# Minibinder variants against endoribonuclease YbeY

The target is the bacterial endoribonuclease YbeY.

Target sequence: MKIIIVNEQSDLEIDENLIKNQVEKILEKENIKTDELILYFVNEKTIKDLHNKFFNDPSLTDCISLPIDSITSKESHHILGEVFICPSVAVKYAKKNKLDPHFENTYYIIHSLLHLMGYDDIDKNDRVIMKKKEKEIIEHLKETNLL

Starting binder sequence: SQDEMGKIYRLARRKVTTALIKNDDSEKYEKVVVEILEEAVKEFEQAIKDAPEEEKEVVKEMKKEQMGELVKLALMLAPKEPTPDFVEKLEGLQ

Backbone model:
Amino acid sequence: MKIIIVNEQSDLEIDENLIKNQVEKILEKENIKTDELILYFVNEKTIKDLHNKFFNDPSLTDCISLPIDSITSKESHHILGEVFICPSVAVKYAKKNKLDPHFENTYYIIHSLLHLMGYDDIDKNDRVIMKKKEKEIIEHLKETNLL
Amino acid sequence: SQDEMGKIYRLARRKVTTALIKNDDSEKYEKVVVEILEEAVKEFEQAIKDAPEEEKEVVKEMKKEQMGELVKLALMLAPKEPTPDFVEKLEGLQ
Repeated sequence: MKIIIVNEQSDLEIDENLIKNQVEKILEKENIKTDELILYFVNEKTIKDLHNKFFNDPSLTDCISLPIDSITSKESHHILGEVFICPSVAVKYAKKNKLDPHFENTYYIIHSLLHLMGYDDIDKNDRVIMKKKEKEIIEHLKETNLL
Repeated sequence: SQDEMGKIYRLARRKVTTALIKNDDSEKYEKVVVEILEEAVKEFEQAIKDAPEEEKEVVKEMKKEQMGELVKLALMLAPKEPTPDFVEKLEGLQ
């Protein structure tokens, strides 16, 4: 599996090797088989521009998920999708709430990966299921010393 | 083969998105994207040539559709209003 990281921001220092290990562990835990996925780390200007281009909404967001191949599709080279993370949002949220910005940024990675897997948080029942899964993944990463 | 056409499309799509992320200068973006899509055309044409005769019509139609989607994506992701030269070059690749 190839995990591509494109880092085009300086608001949070990211550890690409740690993130690759976290993503591998998450996909392994969720039994997701894929050959490739891409994580982009971008600034606020860029994520607002992408939000507007893809969703016609120029407001700031913490992450964007663009699925490519369905988790059930059979591809000779399967691409799970593309995720865009704005670490500046994580830093600002963590500062306001006296939290670790790296933990918050990891939460955005988890959240966006679950969207690629088909989880949704629009409906209340789906949101409860997705939140439960996020907590399970966080505890798994802690247990394996990746958080 | 049809699977190879899909691989070419998805790789080209990734390269276009990466070009936007790395190049918020419109002139650099447009130059890089033309190069990406020109290479995708060559790869599609080679895959059509290599396809079994019974698949050639399907994969030709796939190229038409997939290039249309790549051009649409490239224009949508442009940092600002695409230049007329850029639009003309991309439309010529379909």

All structures and effects on binding described here are computed predictions, not measurements.

## Helices 1 and 3 and the loop after helix 3

Step 1 changes the binder's leucine 77 to lysine. Leu77, in helix 3, rests against target Lys53 and Phe54, and its backbone hydrogen-bonds to Lys53. The variant ranks far lower than the parent sequence, the best design so far, and cannot be placed reliably on the target. Trading a nonpolar contact for a positive charge beside target Lys53 is the likely cost.

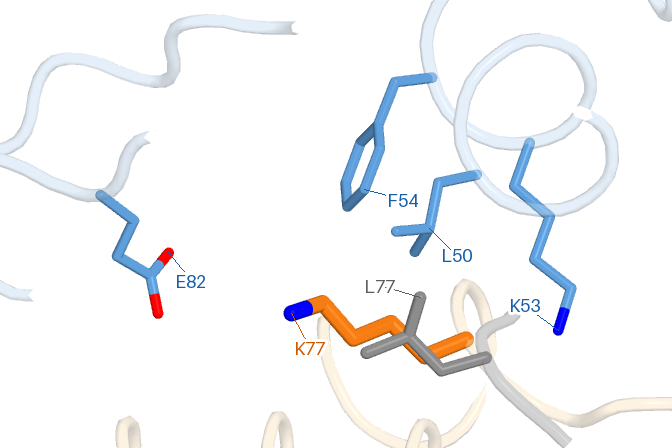
Leucine 77 to lysine, with the old side chain in gray, the new one in orange, and target Leu50, Lys53, Phe54 and Glu82 in blue. Throughout, dashed lines are the polar contacts of just the one model drawn; a bond that most other predictions lack is treated as absent in the text.

Step 2 takes isoleucine 21 to alanine. From helix 1, Ile21 touches target Glu8, Tyr40, Val42 and Phe84. This mutation ranks far lower, and no dependable binding mode emerges. Alanine's methyl group is probably too small to cover this largely hydrophobic patch.

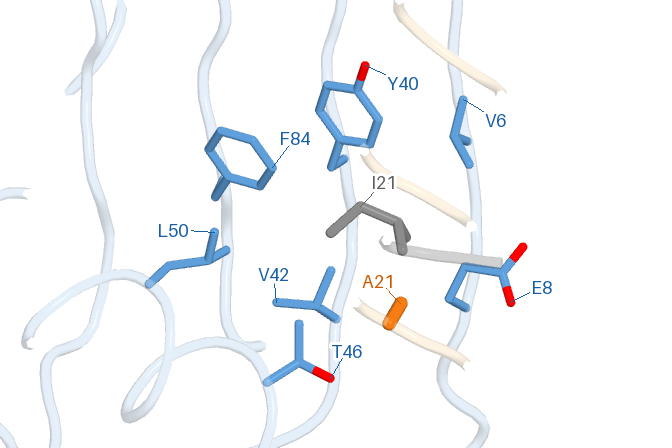
Isoleucine 21 to alanine, with target residues including Glu8, Tyr40, Val42 and Phe84.

In step 3 the mutation is leucine 20 to tryptophan, at a helix 1 position that only grazes target Leu50 and Lys53. The result ranks lower than the parent sequence. Its placement is uncertain, so crowding by the large indole ring is only a possible explanation.

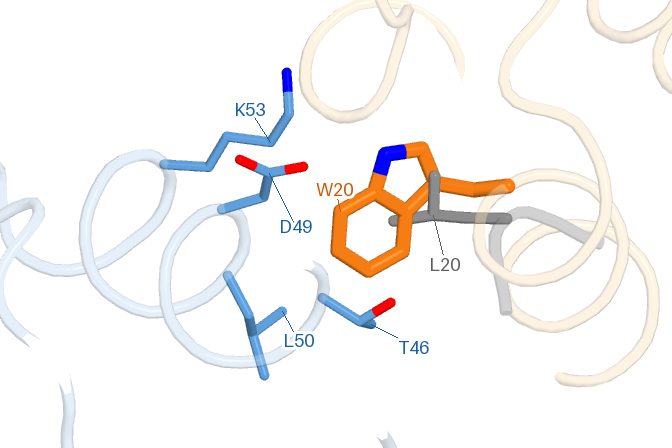
Leucine 20 to tryptophan, shown with target Thr46, Asp49, Leu50 and Lys53.

Step 4 changes leucine 77 to tyrosine, replacing the side chain that lies against target Lys53 and Phe54. Tyrosine ranks lower, and its contacts cannot be assigned with confidence. A long ring with a polar tip may fit here less well than a compact aliphatic group.

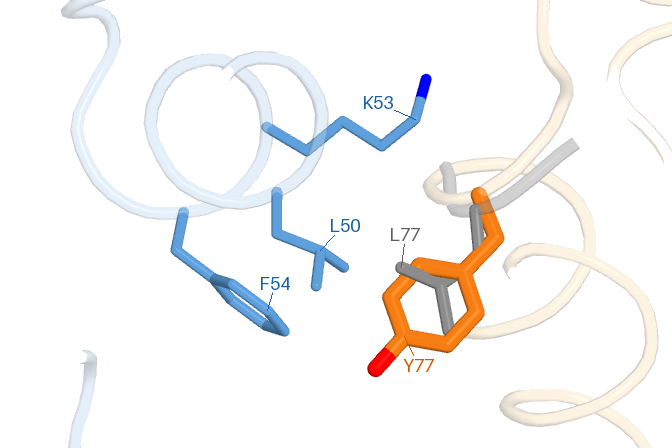
Leucine 77 to tyrosine, beside target Leu50, Lys53 and Phe54.

Step 5 converts lysine 22 to alanine in helix 1, where the lysine leans on target Val6 and Glu8. The design ranks lower and has no well-defined position on the target. Alanine presumably lacks the reach for those contacts, and it also removes a positive charge near the glutamate.

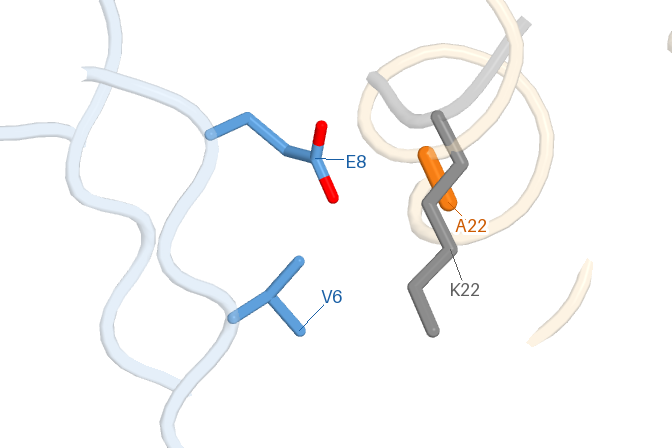
Lysine 22 to alanine, with target Val6 and Glu8.

Step 6 changes arginine 10 to aspartate. This helix 1 arginine lies against target Ile68, Asp69 and Ile79, forms salt bridges with Asp69 and Glu75, and hydrogen-bonds to the His77 backbone. Aspartate ranks far lower, leaving the modelled complex uncertain. Its negative charge is probably repelled by the target's acidic loop.

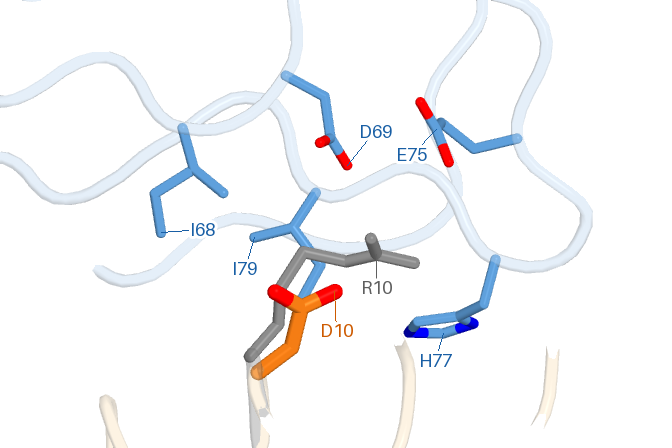
Arginine 10 to aspartate, among target Ile68, Asp69, Glu75, His77 and Ile79.

One helical turn along, step 7 takes arginine 14 to asparagine. Arg14 contacts target Ile4 and Ile38 and pairs with the charge of Glu36. The variant ranks lower, without a trustworthy docked arrangement. A short polar amide seems poorly suited to either the salt bridge or the nonpolar contact.

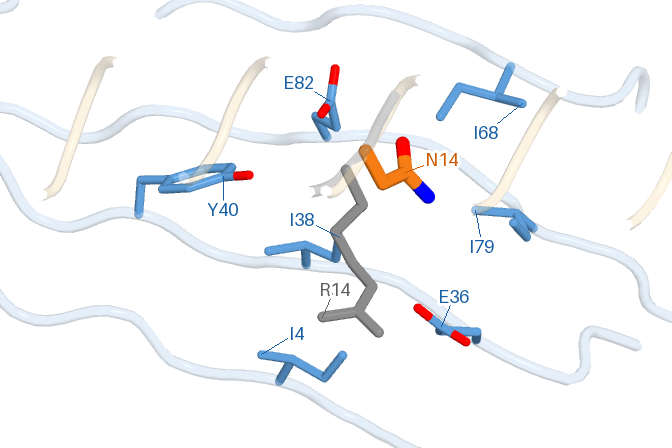
Arginine 14 to asparagine, with target residues including Ile4, Glu36 and Ile38.

Step 8 mutates leucine 77 to arginine, again at the contact with target Lys53 and Phe54. It ranks far lower than the parent sequence, and its orientation is unresolved. Arginine and lysine both cost more than tyrosine, which suggests that positive charge is especially unwelcome here.

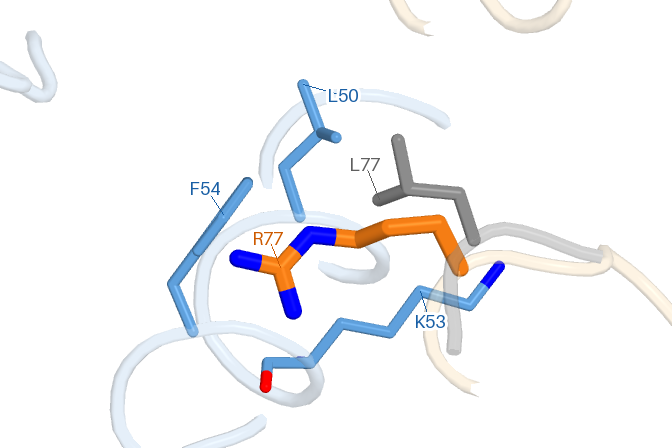
Leucine 77 to arginine, with the variant laid onto the earlier design's pose beside target Leu50, Lys53 and Phe54.

Step 9 changes alanine 78 to tyrosine in the loop after helix 3, where the alanine's backbone hydrogen-bonds to target Lys53. The mutation ranks lower. There are no reliable contacts to explain why, though a bulky ring might disturb the loop. The starting design is still the parent sequence.

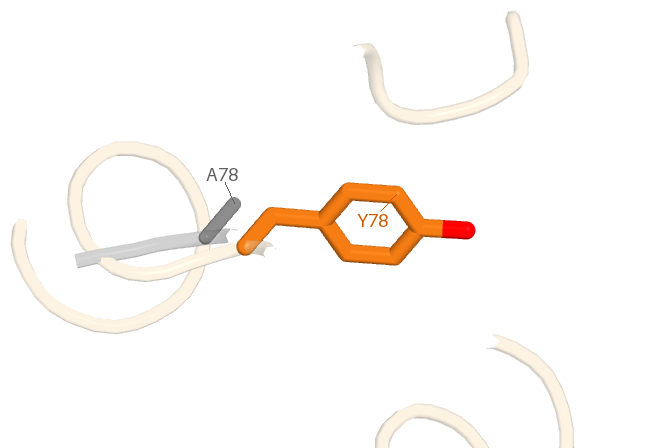
Alanine 78 to tyrosine, with no target residue close enough to be drawn.

## Helix 1 along the target's acidic loop and strands

Step 10 takes glycine 6 to arginine, at a helix 1 position with no consistent target contact. The variant ranks higher and becomes the parent sequence. Arg6 forms salt bridges with target Asp69 and Glu75, while binder Arg10 gives up its bridge to Glu75 and its packing against Asp69. Binder Asp3 is no longer close to target Glu75, although binder Arg14 now sits near the like-charged target Lys2. Better charge matching with the loop probably helps, and replacing glycine may also steady the helix.

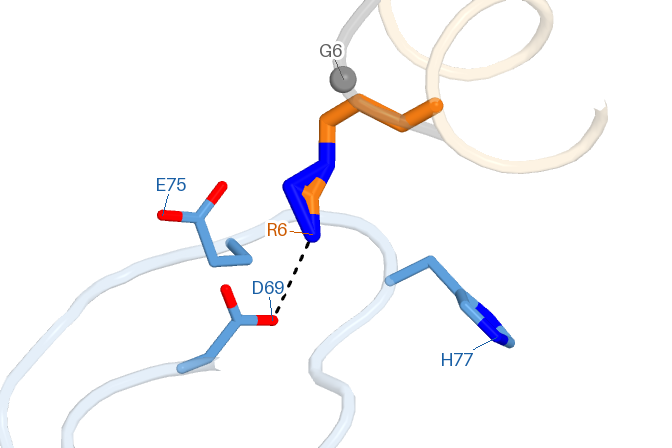
Glycine 6 to arginine, with target Asp69, Glu75 and His77.

Step 11 changes arginine 10 to lysine. In this parent sequence, Arg10 touches target Ile68 and Ile79 and makes a salt bridge with Asp69. Lysine ranks far higher and is carried forward. It retains those contacts and adds packing against target Asp69, a salt bridge with Glu75 and a hydrogen bond to the His77 backbone. Elsewhere, binder Thr18 regains a hydrogen bond to target Tyr40, while binder Arg6 loses its bridge to Asp69 and binder Asp3 is near Glu75 again. The slimmer lysine may share the loop with Arg6 more easily than another arginine can.

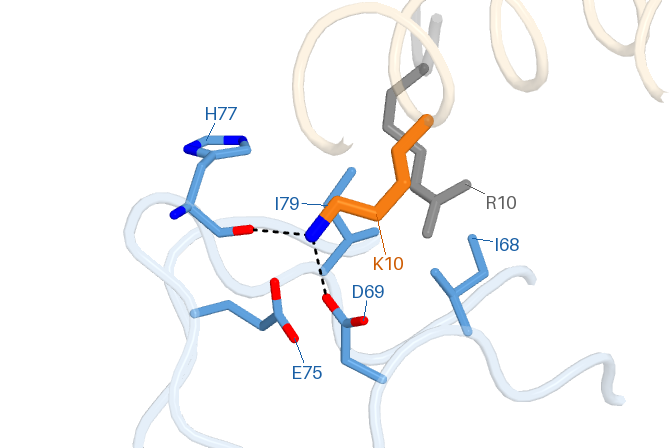
Arginine 10 to lysine, shown with target Ile68, Asp69, Glu75, His77 and Ile79.

Step 12 converts arginine 14 to valine. The arginine lies against target Ile4 and Ile38 and bridges to Glu36, but is also close to Lys2. Valine ranks higher and joins the parent sequence. It contacts target Ile38 and Glu82; binder Thr17 now also meets Glu82, while binder Lys10 loses touch with target Ile79. Relief of repulsion from Lys2 may contribute, but asparagine was also uncharged and ranked lower in the starting design, so valine's compact nonpolar surface probably matters.

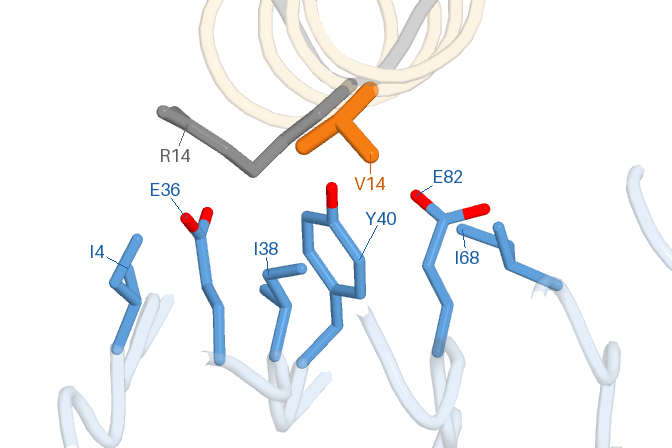
Arginine 14 to valine, with target residues including Ile4, Glu36, Ile38 and Glu82.

Step 13 changes aspartate 3 to leucine near the start of helix 1. Asp3 touches target Ser76 and hydrogen-bonds to its side chain and backbone, while sitting near the like-charged Glu75. The design ranks lower, so aspartate stays. Leu3 holds Ser76 only through a backbone hydrogen bond. Binder Gln2 and Arg6 gain contacts with the loop, but binder Lys10 loses its hold on target Ile68 and Asp69. The aspartate's hydrogen bonds may align this end of the helix well enough to outweigh the repulsion.

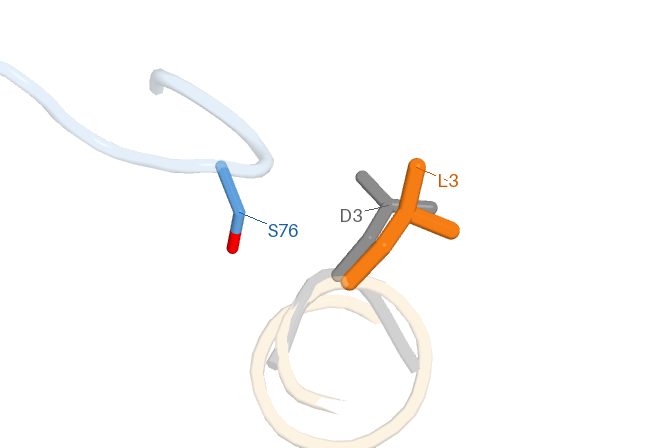
Aspartate 3 to leucine beside target Ser76, with the old binder laid onto the new pose.

## Side-chain packing on helices 3 and 1

Step 14 takes leucine 77 to isoleucine, opposite target Lys53 and Phe54, both of which the leucine touches. The variant ranks about level with the parent sequence, which keeps leucine. Ile77 preserves the Phe54 contact and the backbone hydrogen bond to Lys53, though neither it nor binder Met76 now rests against that lysine. Set beside lysine, arginine and tyrosine, this suggests that a medium-sized aliphatic group against Phe54 is what counts.

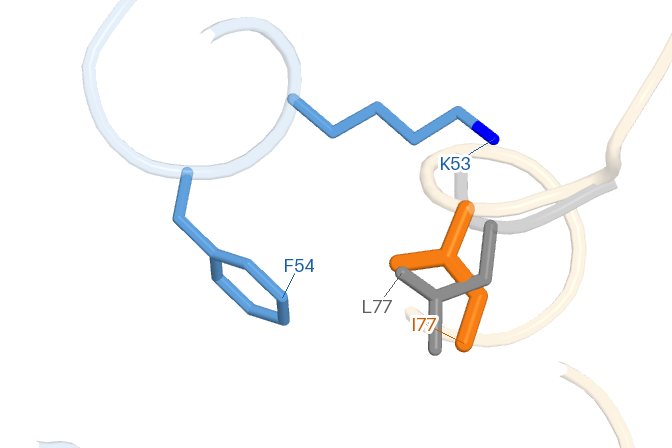
Leucine 77 to isoleucine, with target Lys53 and Phe54.

Step 15 changes leucine 11 to phenylalanine in helix 1, where the leucine touches target Ile79. The ranking is essentially unchanged, and the mutation is not kept. Phe11 reaches target His77 as well as Ile79, so the ring appears to be accommodated without adding much.

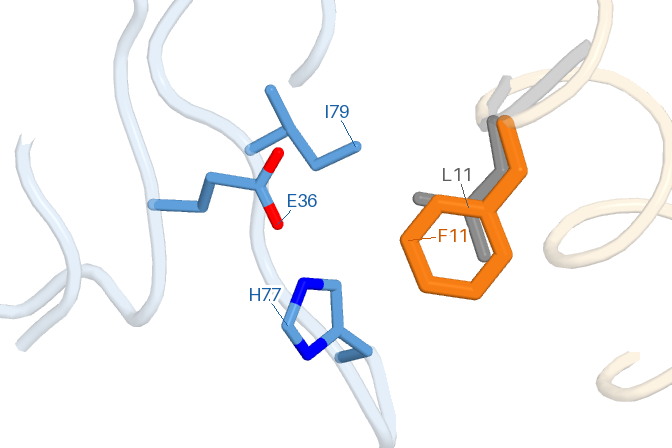
Leucine 11 to phenylalanine, near target Glu36, His77 and Ile79.

In step 16 the mutation is isoleucine 21 to valine. Ile21 at this point contacts target Glu8, Tyr40, Val42, Leu50 and Phe84. Valine ranks about the same, and the parent sequence stands. Val21 keeps Glu8, Tyr40 and Val42 but no longer reaches Leu50 or Phe84. Binder Lys22 picks up target Glu8, and binder Asp3 loses its hydrogen bonds to target Ser76. Unlike alanine, valine apparently covers enough of the patch.

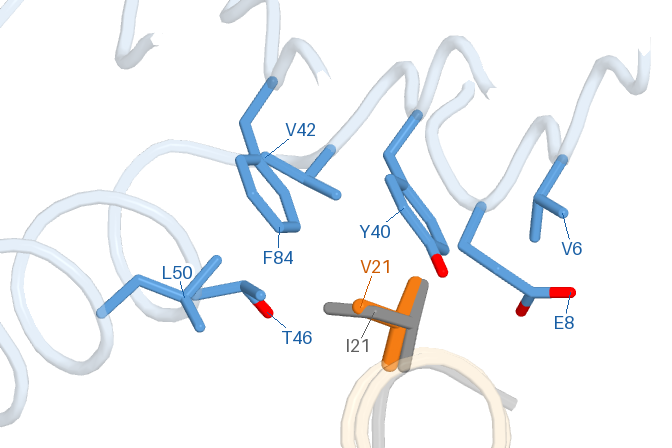
Isoleucine 21 to valine, with target residues including Glu8, Tyr40, Val42, Leu50 and Phe84.

Step 17 changes isoleucine 21 to leucine, starting from the same contacts. Leucine ranks lower and is dropped. It touches target Tyr40, Val42 and Phe84 but misses Glu8 and Leu50. Since leucine and isoleucine are isomers, shape is the likely cause: isoleucine and valine branch at the beta carbon, close to the backbone, whereas leucine branches farther out.

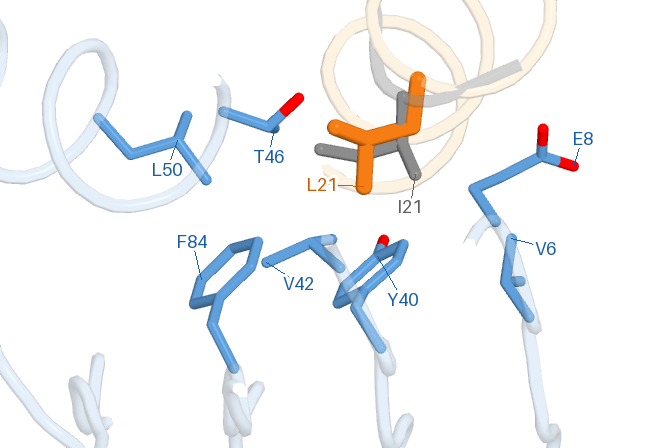
Isoleucine 21 to leucine, among target residues including Glu8, Tyr40, Val42, Leu50 and Phe84.

Step 18 converts lysine 10 to valine. Lys10 lies against target Ile68 and Asp69, bridges to Asp69 and Glu75, and hydrogen-bonds to the His77 backbone. The two designs rank about equally, and lysine is retained. Val10 instead meets target Glu36, Ile38 and Ile79, while binder Arg6 switches its salt bridge from target Glu75 to Asp69 and takes over the hydrogen bond to His77. The new packing and this shift may together make up for the missing charge.

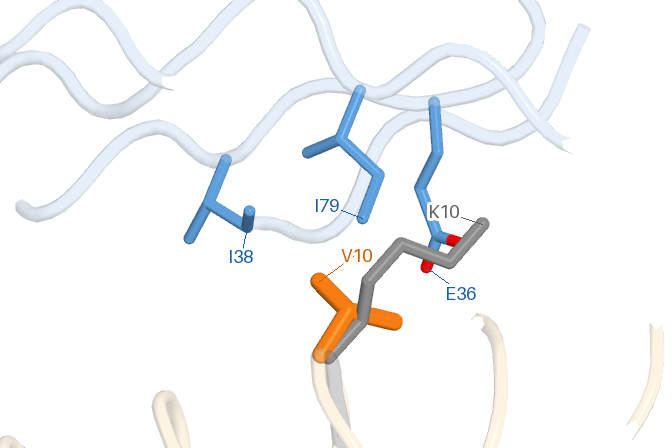
Lysine 10 to valine near target Glu36, Ile38 and Ile79, with the old binder laid onto the new pose.

## The whole interface

The best design overall comes from step 12 and combines glycine 6 to arginine, arginine 10 to lysine and arginine 14 to valine. It ranks far higher than the start, and its interface is predicted with confidence.

Final binder sequence: SQDEMRKIYKLARVKVTTALIKNDDSEKYEKVVVEILEEAVKEFEQAIKDAPEEEKEVVKEMKKEQMGELVKLALMLAPKEPTPDFVEKLEGLQ

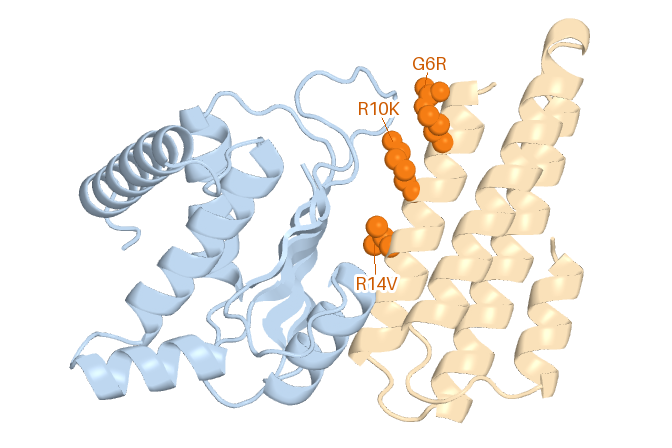
The whole final complex, with the target in pale blue, the binder in pale orange and the side chains that differ from the start as orange spheres.

The predictions favor a binder whose first helix presents positive charge to target Asp69 and Glu75, through arginine at position 6 and lysine at 10. With Arg6 present, valine at 10 does about as well as lysine. Aspartate is preferred to leucine at binder position 3, where it hydrogen-bonds to target Ser76.

Across the target's strands, they favor compact, beta-branched side chains: valine at binder position 14 against target Ile38, and isoleucine or valine at 21 against target Tyr40 and Val42. Binder Thr17 and Thr18 also contact this surface but were not varied. Lysine is preferred to alanine at 22, and position 11 accepts leucine or phenylalanine. On helix 3, position 77 is best filled by leucine or isoleucine against target Phe54.

For predicted binding, the binder should above all avoid negative charge at 10, alanine at 21 and positive charge at 77. Asparagine at 14, leucine at 21, tryptophan at 20 and tyrosine at 77 or 78 are also disfavored.